Interviewer: The target is a helix-turn-helix domain-containing protein from Streptomyces.

Target sequence: MSTRTYRLEDPGLLRRLMQRTGDGRAVSIRGLAEATGVHHSTIGHLLTGQQETASEDLAQAIADRVGVDLAILWIQDGRTARSLRRLVMTA

Starting nanobody, numbered sequentially along the chain: QVQLQESGGGLVQAGESLRLSCAASGGTSSVNGMGWFRQAPGKEREFVASIILSGGSTYAMDFVKGRFTISRDNSKNTLYLQMNSLKPEDTAVYYCAASLDDEPPTEAWYYFYWGQGTQVTVSS

The two are predicted to dock like this:
């Protein structure tokens, strides 16, 4: 069974959402790392673009903490994303 | 949104002192840490010193420890960097930066807000 991954299209949008989340409160890098269960350097690398993708669990946890739907921040990557691109191109 | 403006840079001789200032304005209530970075020509931006705003704890890199002191004036919403015993190696553009994190972070990606920079030139 393949593991779904998601691509962060706009690290700047994540940065802006951290400044004012959907519930109005800011969340720091360490705060987001703690809420999502990852090392704070993972959040930092997503924000700089050094890391472009995240697991489904991490992508969802980030979206939840900043208060947006998954699709606002993330595009599905991997086998499902490749299959969808091929379908759109043949339609 | 948070805006940062540095001032106080200039040309000085080795051994002299300068004090840099950083005026912060805008939505600063979520800012929990501030710091100074510097960038010499052809080099990467490097961390110099930081301060935790809630408790005033400070941290400075070894290459400036004992010479540079970071401080803050809450009543004026102003961050300072007192630079003593300046050396030609300290020549750089100095940037004020602000973070949502309150740990004194050394990586630039912790800082969401940046000033335009102020030039410090130390002649031998």

Designer: Every structure and outcome here is predicted, and none has been measured.

Interviewer: For the first step, what is your best estimate of whether the binder edit F112->D strengthens, weakens or preserves binding?

Designer: Weakens it greatly, by this estimate. F112, in the binder's CDR3 loop, rests against the target's helical residues R15, M18, Q19, I29 and L47. With aspartate, no reliable complex emerges. A short, charged side chain probably suits this largely hydrophobic patch poorly.

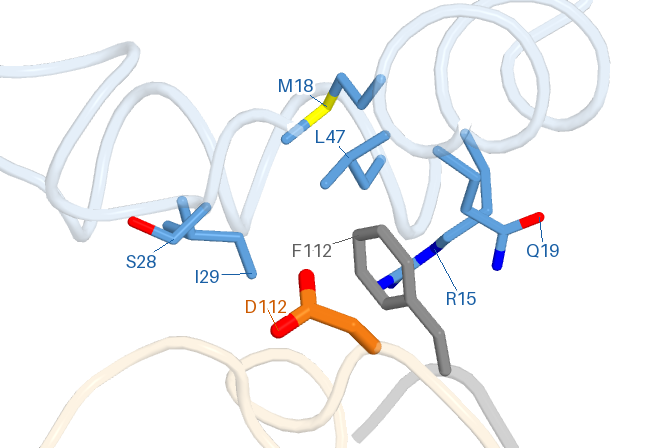
Binder edit F112->D near target M18, I29 and L47, with the old side chain gray, the new one orange and target residues blue. Throughout, dashed lines are the polar contacts of just the one model drawn; the text follows the consensus of the predictions, so the two can differ.

Interviewer: Is the F112->G variant predicted to bind weaker than the best design so far, or stronger?

Designer: Much weaker, most likely. Glycine adds no charge, yet the model again cannot place the binder with confidence. Losing the ring's packing seems damaging in itself.

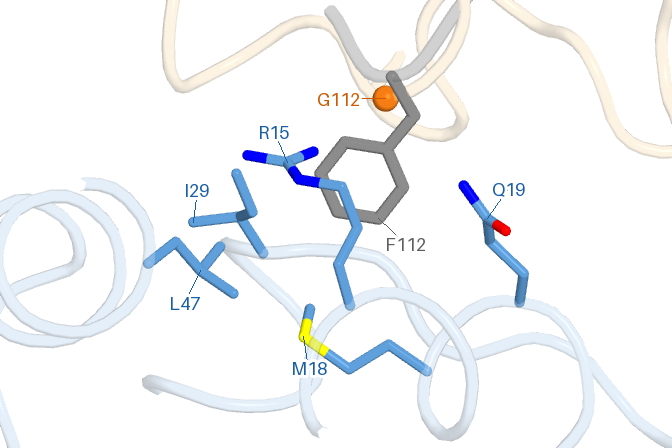
Binder edit F112->G near target M18, I29 and L47.

Interviewer: How would predicted binding shift with E103->Y, Y110->F and F112->M together, all in CDR3?

Designer: It would likely weaken. Position 103 goes from resting on target R30 to grazing it. F110 keeps target I29 and H40, but loses R30 and both of the tyrosine's hydrogen bonds. M112 gains a backbone hydrogen bond to target Q19 but misses L47. Elsewhere, binder D102 gains a salt bridge to target R30 and binder Y111 a backbone hydrogen bond to target R15, while binder D101 stops packing against target S28. No single edit can be blamed.

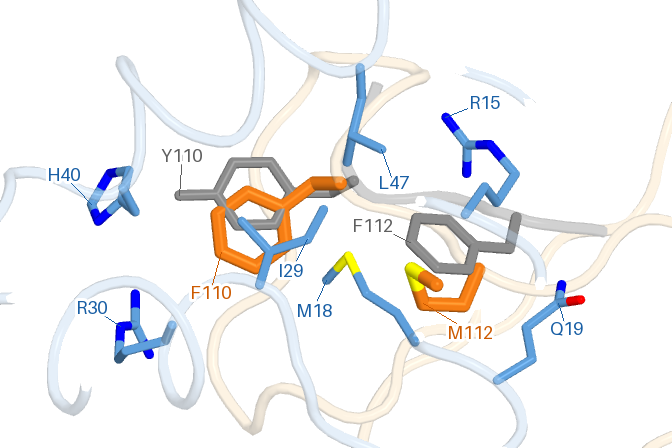
Binder edits F112->M and Y110->F near target I29, R30, H40 and L47.

Interviewer: Tell me whether combining G55->S, Y110->F and Y113->F affects binding.

Designer: It seems to: predicted binding improves, and all three edits carry forward. Position 55, in CDR2, has no lasting target contact either way, and 113, in CDR3, stays against target Q19. F110 gives up hydrogen bonds to target R30 and H40 but still lies against both, and against I29. These contacts don't explain the gain or show which edit supplies it.

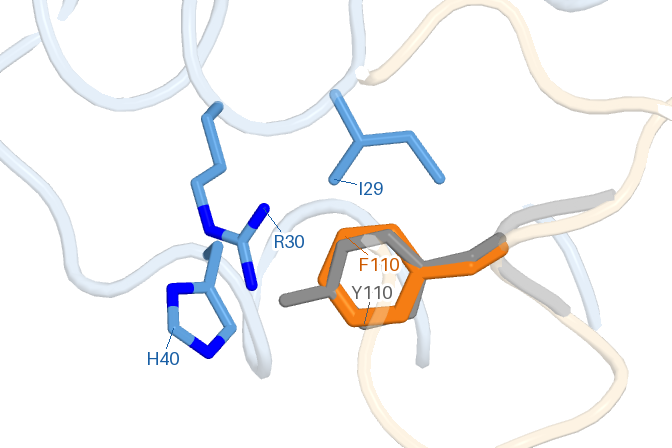
Binder edit Y110->F near target I29, R30 and H40.

Interviewer: Is it true that W109->F, F110->D and F112->D together would leave binding unaffected?

Designer: No, predicted binding drops sharply, with no dependable arrangement of the two proteins. W109, also in CDR3, had covered target I29, H40, S41, G44 and T48. That ring shrinks while two others give way to charges, and F112->D was already damaging alone.

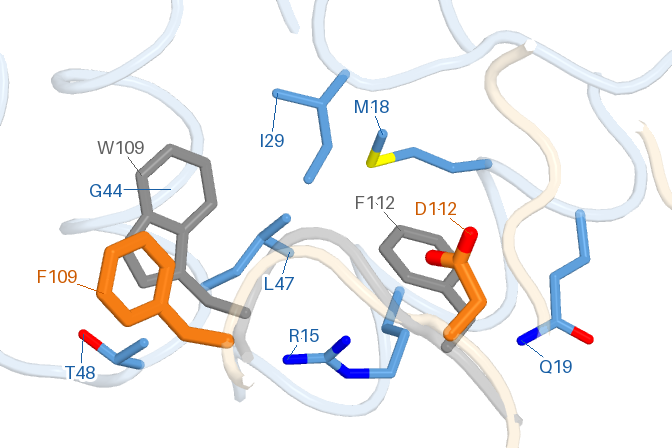
Binder edits W109->F and F112->D, overlaid on the earlier design's pose, near target M18, I29, G44 and L47.

Interviewer: By your estimate, does W109->Y strengthen, weaken or preserve binding?

Designer: Strengthens it, by this estimate, so this becomes the best design so far. Tyrosine lets go of target I29 and T48, keeps S41 and G44, adds H45 and forms a hydrogen bond to H40. A ring with a hydroxyl tip plausibly suits this more polar helical surface.

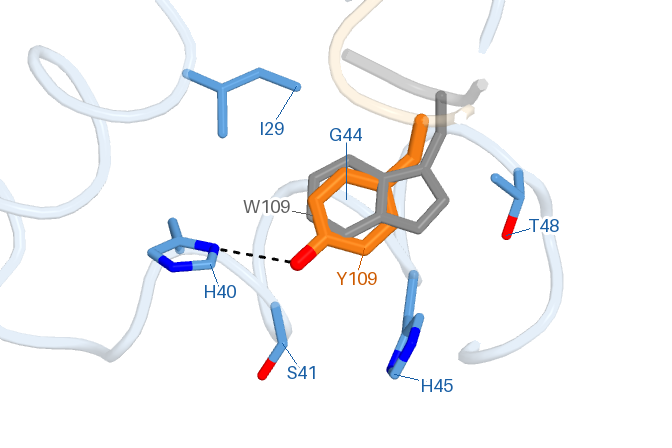
Binder edit W109->Y near target H40, S41, G44 and H45.

Interviewer: Would an F112->E variant be expected to bind weaker or stronger?

Designer: Far weaker, most likely. The ring's contacts with target R15, M18, I29 and L47 give way to an uncertain placement. Glutamate reaches farther than aspartate and could in principle pair with R15, but that apparently cannot replace hydrophobic packing.

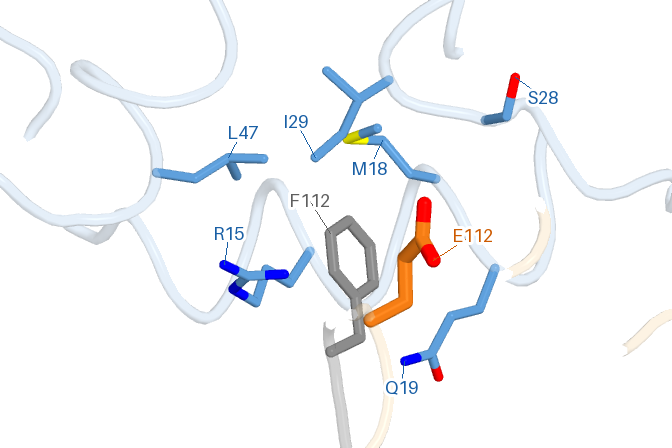
Binder edit F112->E near target R15, M18, I29 and L47.

Interviewer: How would modelled binding shift if the binder took on Y109->F?

Designer: It would likely weaken. Without the hydroxyl, the hydrogen bond to target H40 disappears, along with contacts to S41 and H45. The ring meets only I29 and G44, suggesting that the hydroxyl helps hold it in position.

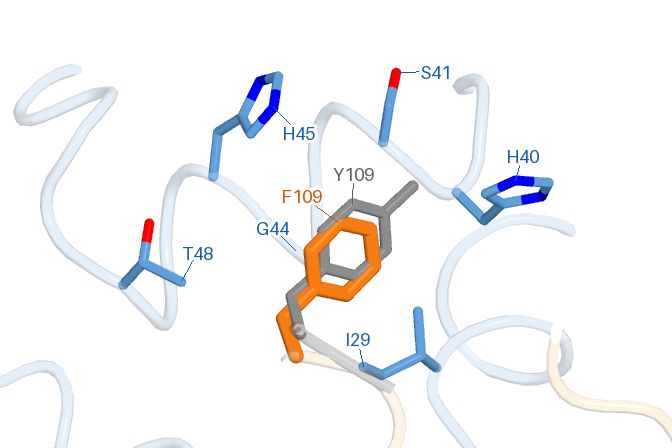
Binder edit Y109->F near target I29, H40, G44 and H45.

Interviewer: Does Y109->N affect how the binder binds?

Designer: It seems to: predicted binding weakens severely, and the model settles on no clear complex. Asparagine can form hydrogen bonds, but is probably too short to reach target H40 while covering S41, G44 and H45.

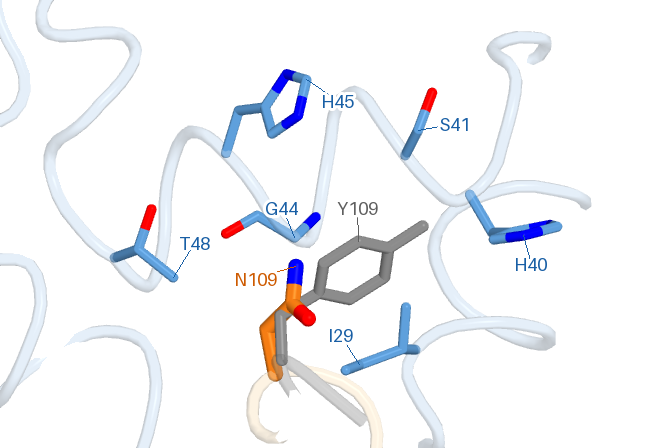
Binder edit Y109->N near target H40, S41, G44 and H45.

Interviewer: Would restoring tyrosine with F110->Y leave binding unaffected?

Designer: No, binding is expected to drop. Y110 gains a hydrogen bond to target H40 but loses contact with R30, and neighboring binder Y109 comes away from target S41 and H45. The added bond may cost both rings their best fit.

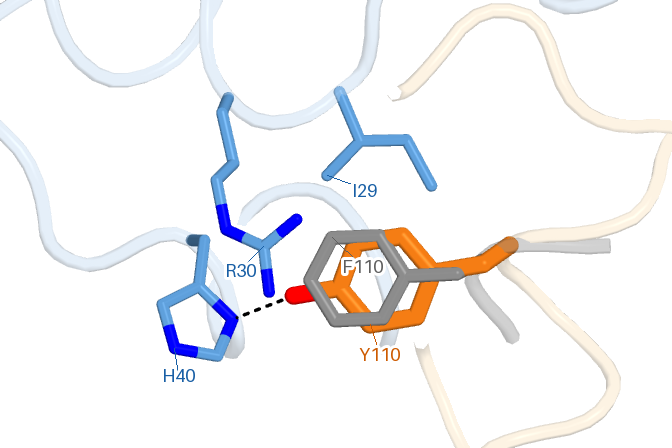
Binder edit F110->Y near target I29, R30 and H40.

Interviewer: What is your estimate for D101->L, F110->D and F113->H together?

Designer: Binding weakens greatly, by this estimate, with no trustworthy pose. D101, in CDR3, had formed hydrogen bonds to S28 in a target loop and to the backbone of I29 and R30, which a leucine side chain cannot do. Position 110 also trades its ring for a charge, and 113 becomes more polar beside target Q19, so the causes cannot be separated.

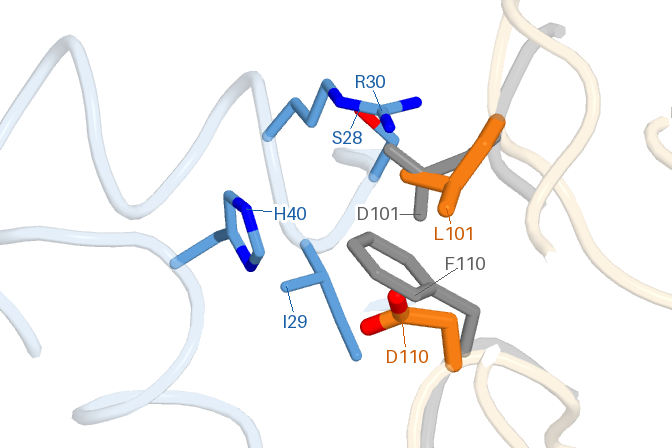
Binder edits D101->L and F110->D, overlaid on the earlier design's pose, near target S28, I29, R30 and H40.

Interviewer: Is a variant with D101->L, E103->Y and F110->L predicted to bind weaker or stronger?

Designer: Much weaker, most likely, and its position on the target is unresolved. Binder D101, E103 and F110 all touched target R30, with E103 doing so through a backbone hydrogen bond. Keeping 110 hydrophobic isn't enough here. Losing D101's hydrogen bonds is a plausible cause, though this step doesn't isolate it.

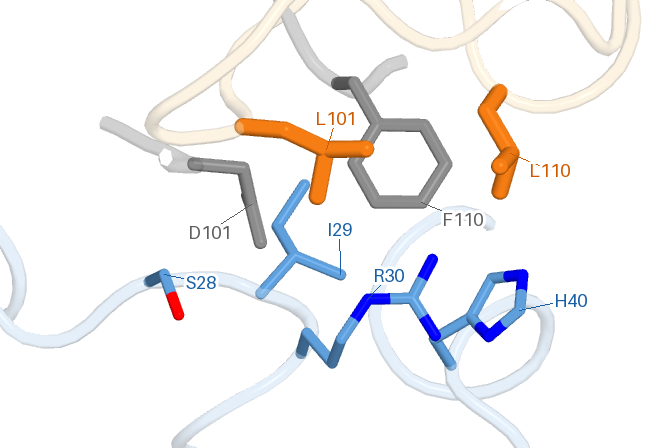
Binder edits D101->L and F110->L near target S28, I29, R30 and H40.

Interviewer: How would computed binding shift with Y109->L?

Designer: It would likely weaken a great deal. Leucine touches only target I29 and G44, with no bond to H40. Binder D101 also stops packing against target I29, and binder F110 against target R30. Phenylalanine made the same two contacts at a smaller cost, so a flat ring may help support the surrounding loop.

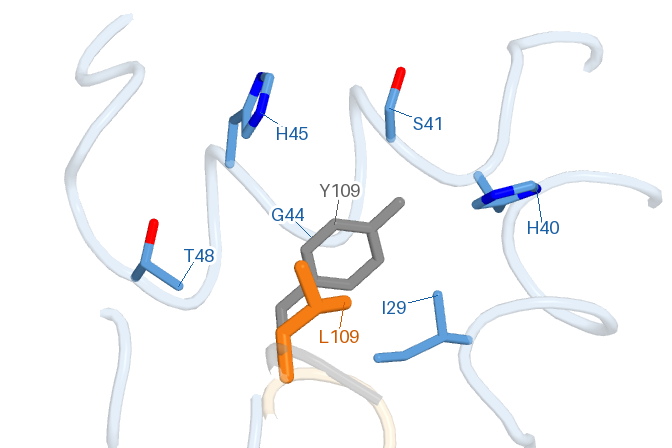
Binder edit Y109->L near target I29, H40, G44 and H45.

Interviewer: Tell me whether D101->G alone affects binding.

Designer: It seems to: modelled binding falls steeply. Glycine only brushes target S28, and the hydrogen bonds to S28 and the backbone of I29 and R30 vanish. Backbone amides at the start of a helix often welcome a carboxylate, which may be why aspartate fits here.

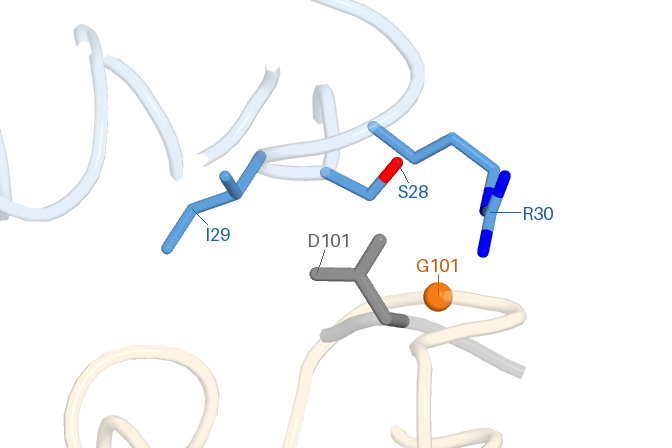
Binder edit D101->G near target S28, I29 and R30.

Interviewer: Is it true that F112->L would leave binding unaffected?

Designer: No, predicted binding drops heavily. Leucine keeps target R15, M18 and I29 but falls short of L47, and binder Y109 loses target H45. Hydrophobicity alone seems insufficient, and the patch probably needs the ring's size and shape.

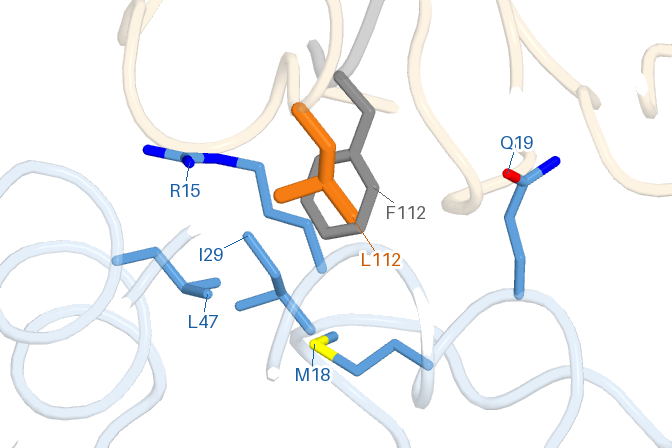
Binder edit F112->L near target R15, M18, I29 and L47.

Interviewer: Would Y109->W, F110->Y and F113->Y together be expected to strengthen, weaken or preserve binding?

Designer: Weaken it greatly, by this estimate. W109 regains target I29 and T48 but gives up H45 and the hydrogen bond to H40. Y110 bonds to H40 instead, and Y113 stays against target Q19. This restores the starting aromatic residues, and the loss agrees with the single edits favoring Y109 and F110.

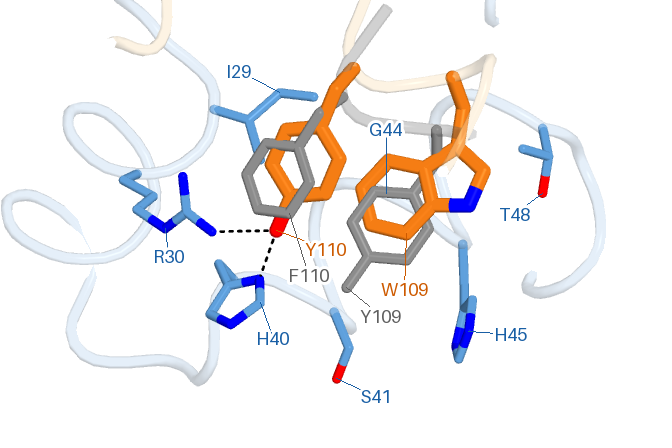
Binder edits Y109->W and F110->Y near target I29, H40, H45 and T48.

Interviewer: Would the P105->S variant be expected to bind weaker than the best design so far, or stronger?

Designer: Stronger, most likely, so the edit is kept. This CDR3 position only skims target R30 with either residue, so contacts don't explain the gain. Removing proline's backbone constraint might let the loop settle more comfortably.

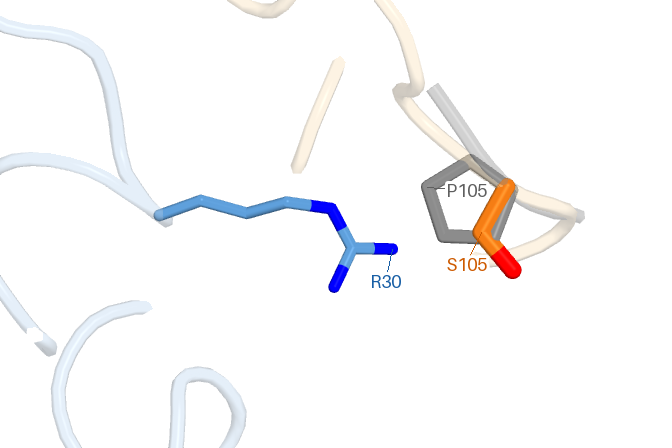
Binder edit P105->S near target R30.

Interviewer: Which design is best overall?

Designer: This last one, predicted to bind far better than the start, with a confidently modelled interface. It carries G55->S, P105->S, W109->Y, Y110->F and Y113->F.

Final sequence: QVQLQESGGGLVQAGESLRLSCAASGGTSSVNGMGWFRQAPGKEREFVASIILSSGSTYAMDFVKGRFTISRDNSKNTLYLQMNSLKPEDTAVYYCAASLDDEPSTEAYFYFFWGQGTQVTVSS

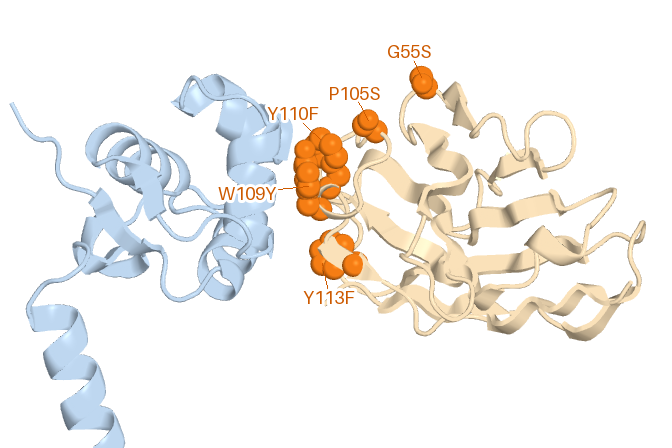
The final complex, with the target pale blue, the binder pale orange and side chains that differ from the start as orange spheres.

Interviewer: What does this target want from a binder?

Designer: The predictions favor an interface carried by CDR3. They favor aspartate at 101, bonding to target S28 and the backbone of I29 and R30, and tyrosine at 109, bonding to H40 while covering S41, G44 and H45. Phenylalanine suits both 110, against target I29, R30 and H40, and 112, against R15, M18, I29 and L47.

Binder L100, E103 and F113 add contacts around target M18, Q19, S28 and R30, though none is tested alone. Serine is preferred to proline at 105, while S55 has no demonstrated benefit of its own.

The predictions argue against removing D101's carboxylate, losing the ring or hydroxyl at 109, adding a hydroxyl at 110, and putting a smaller or acidic residue at 112.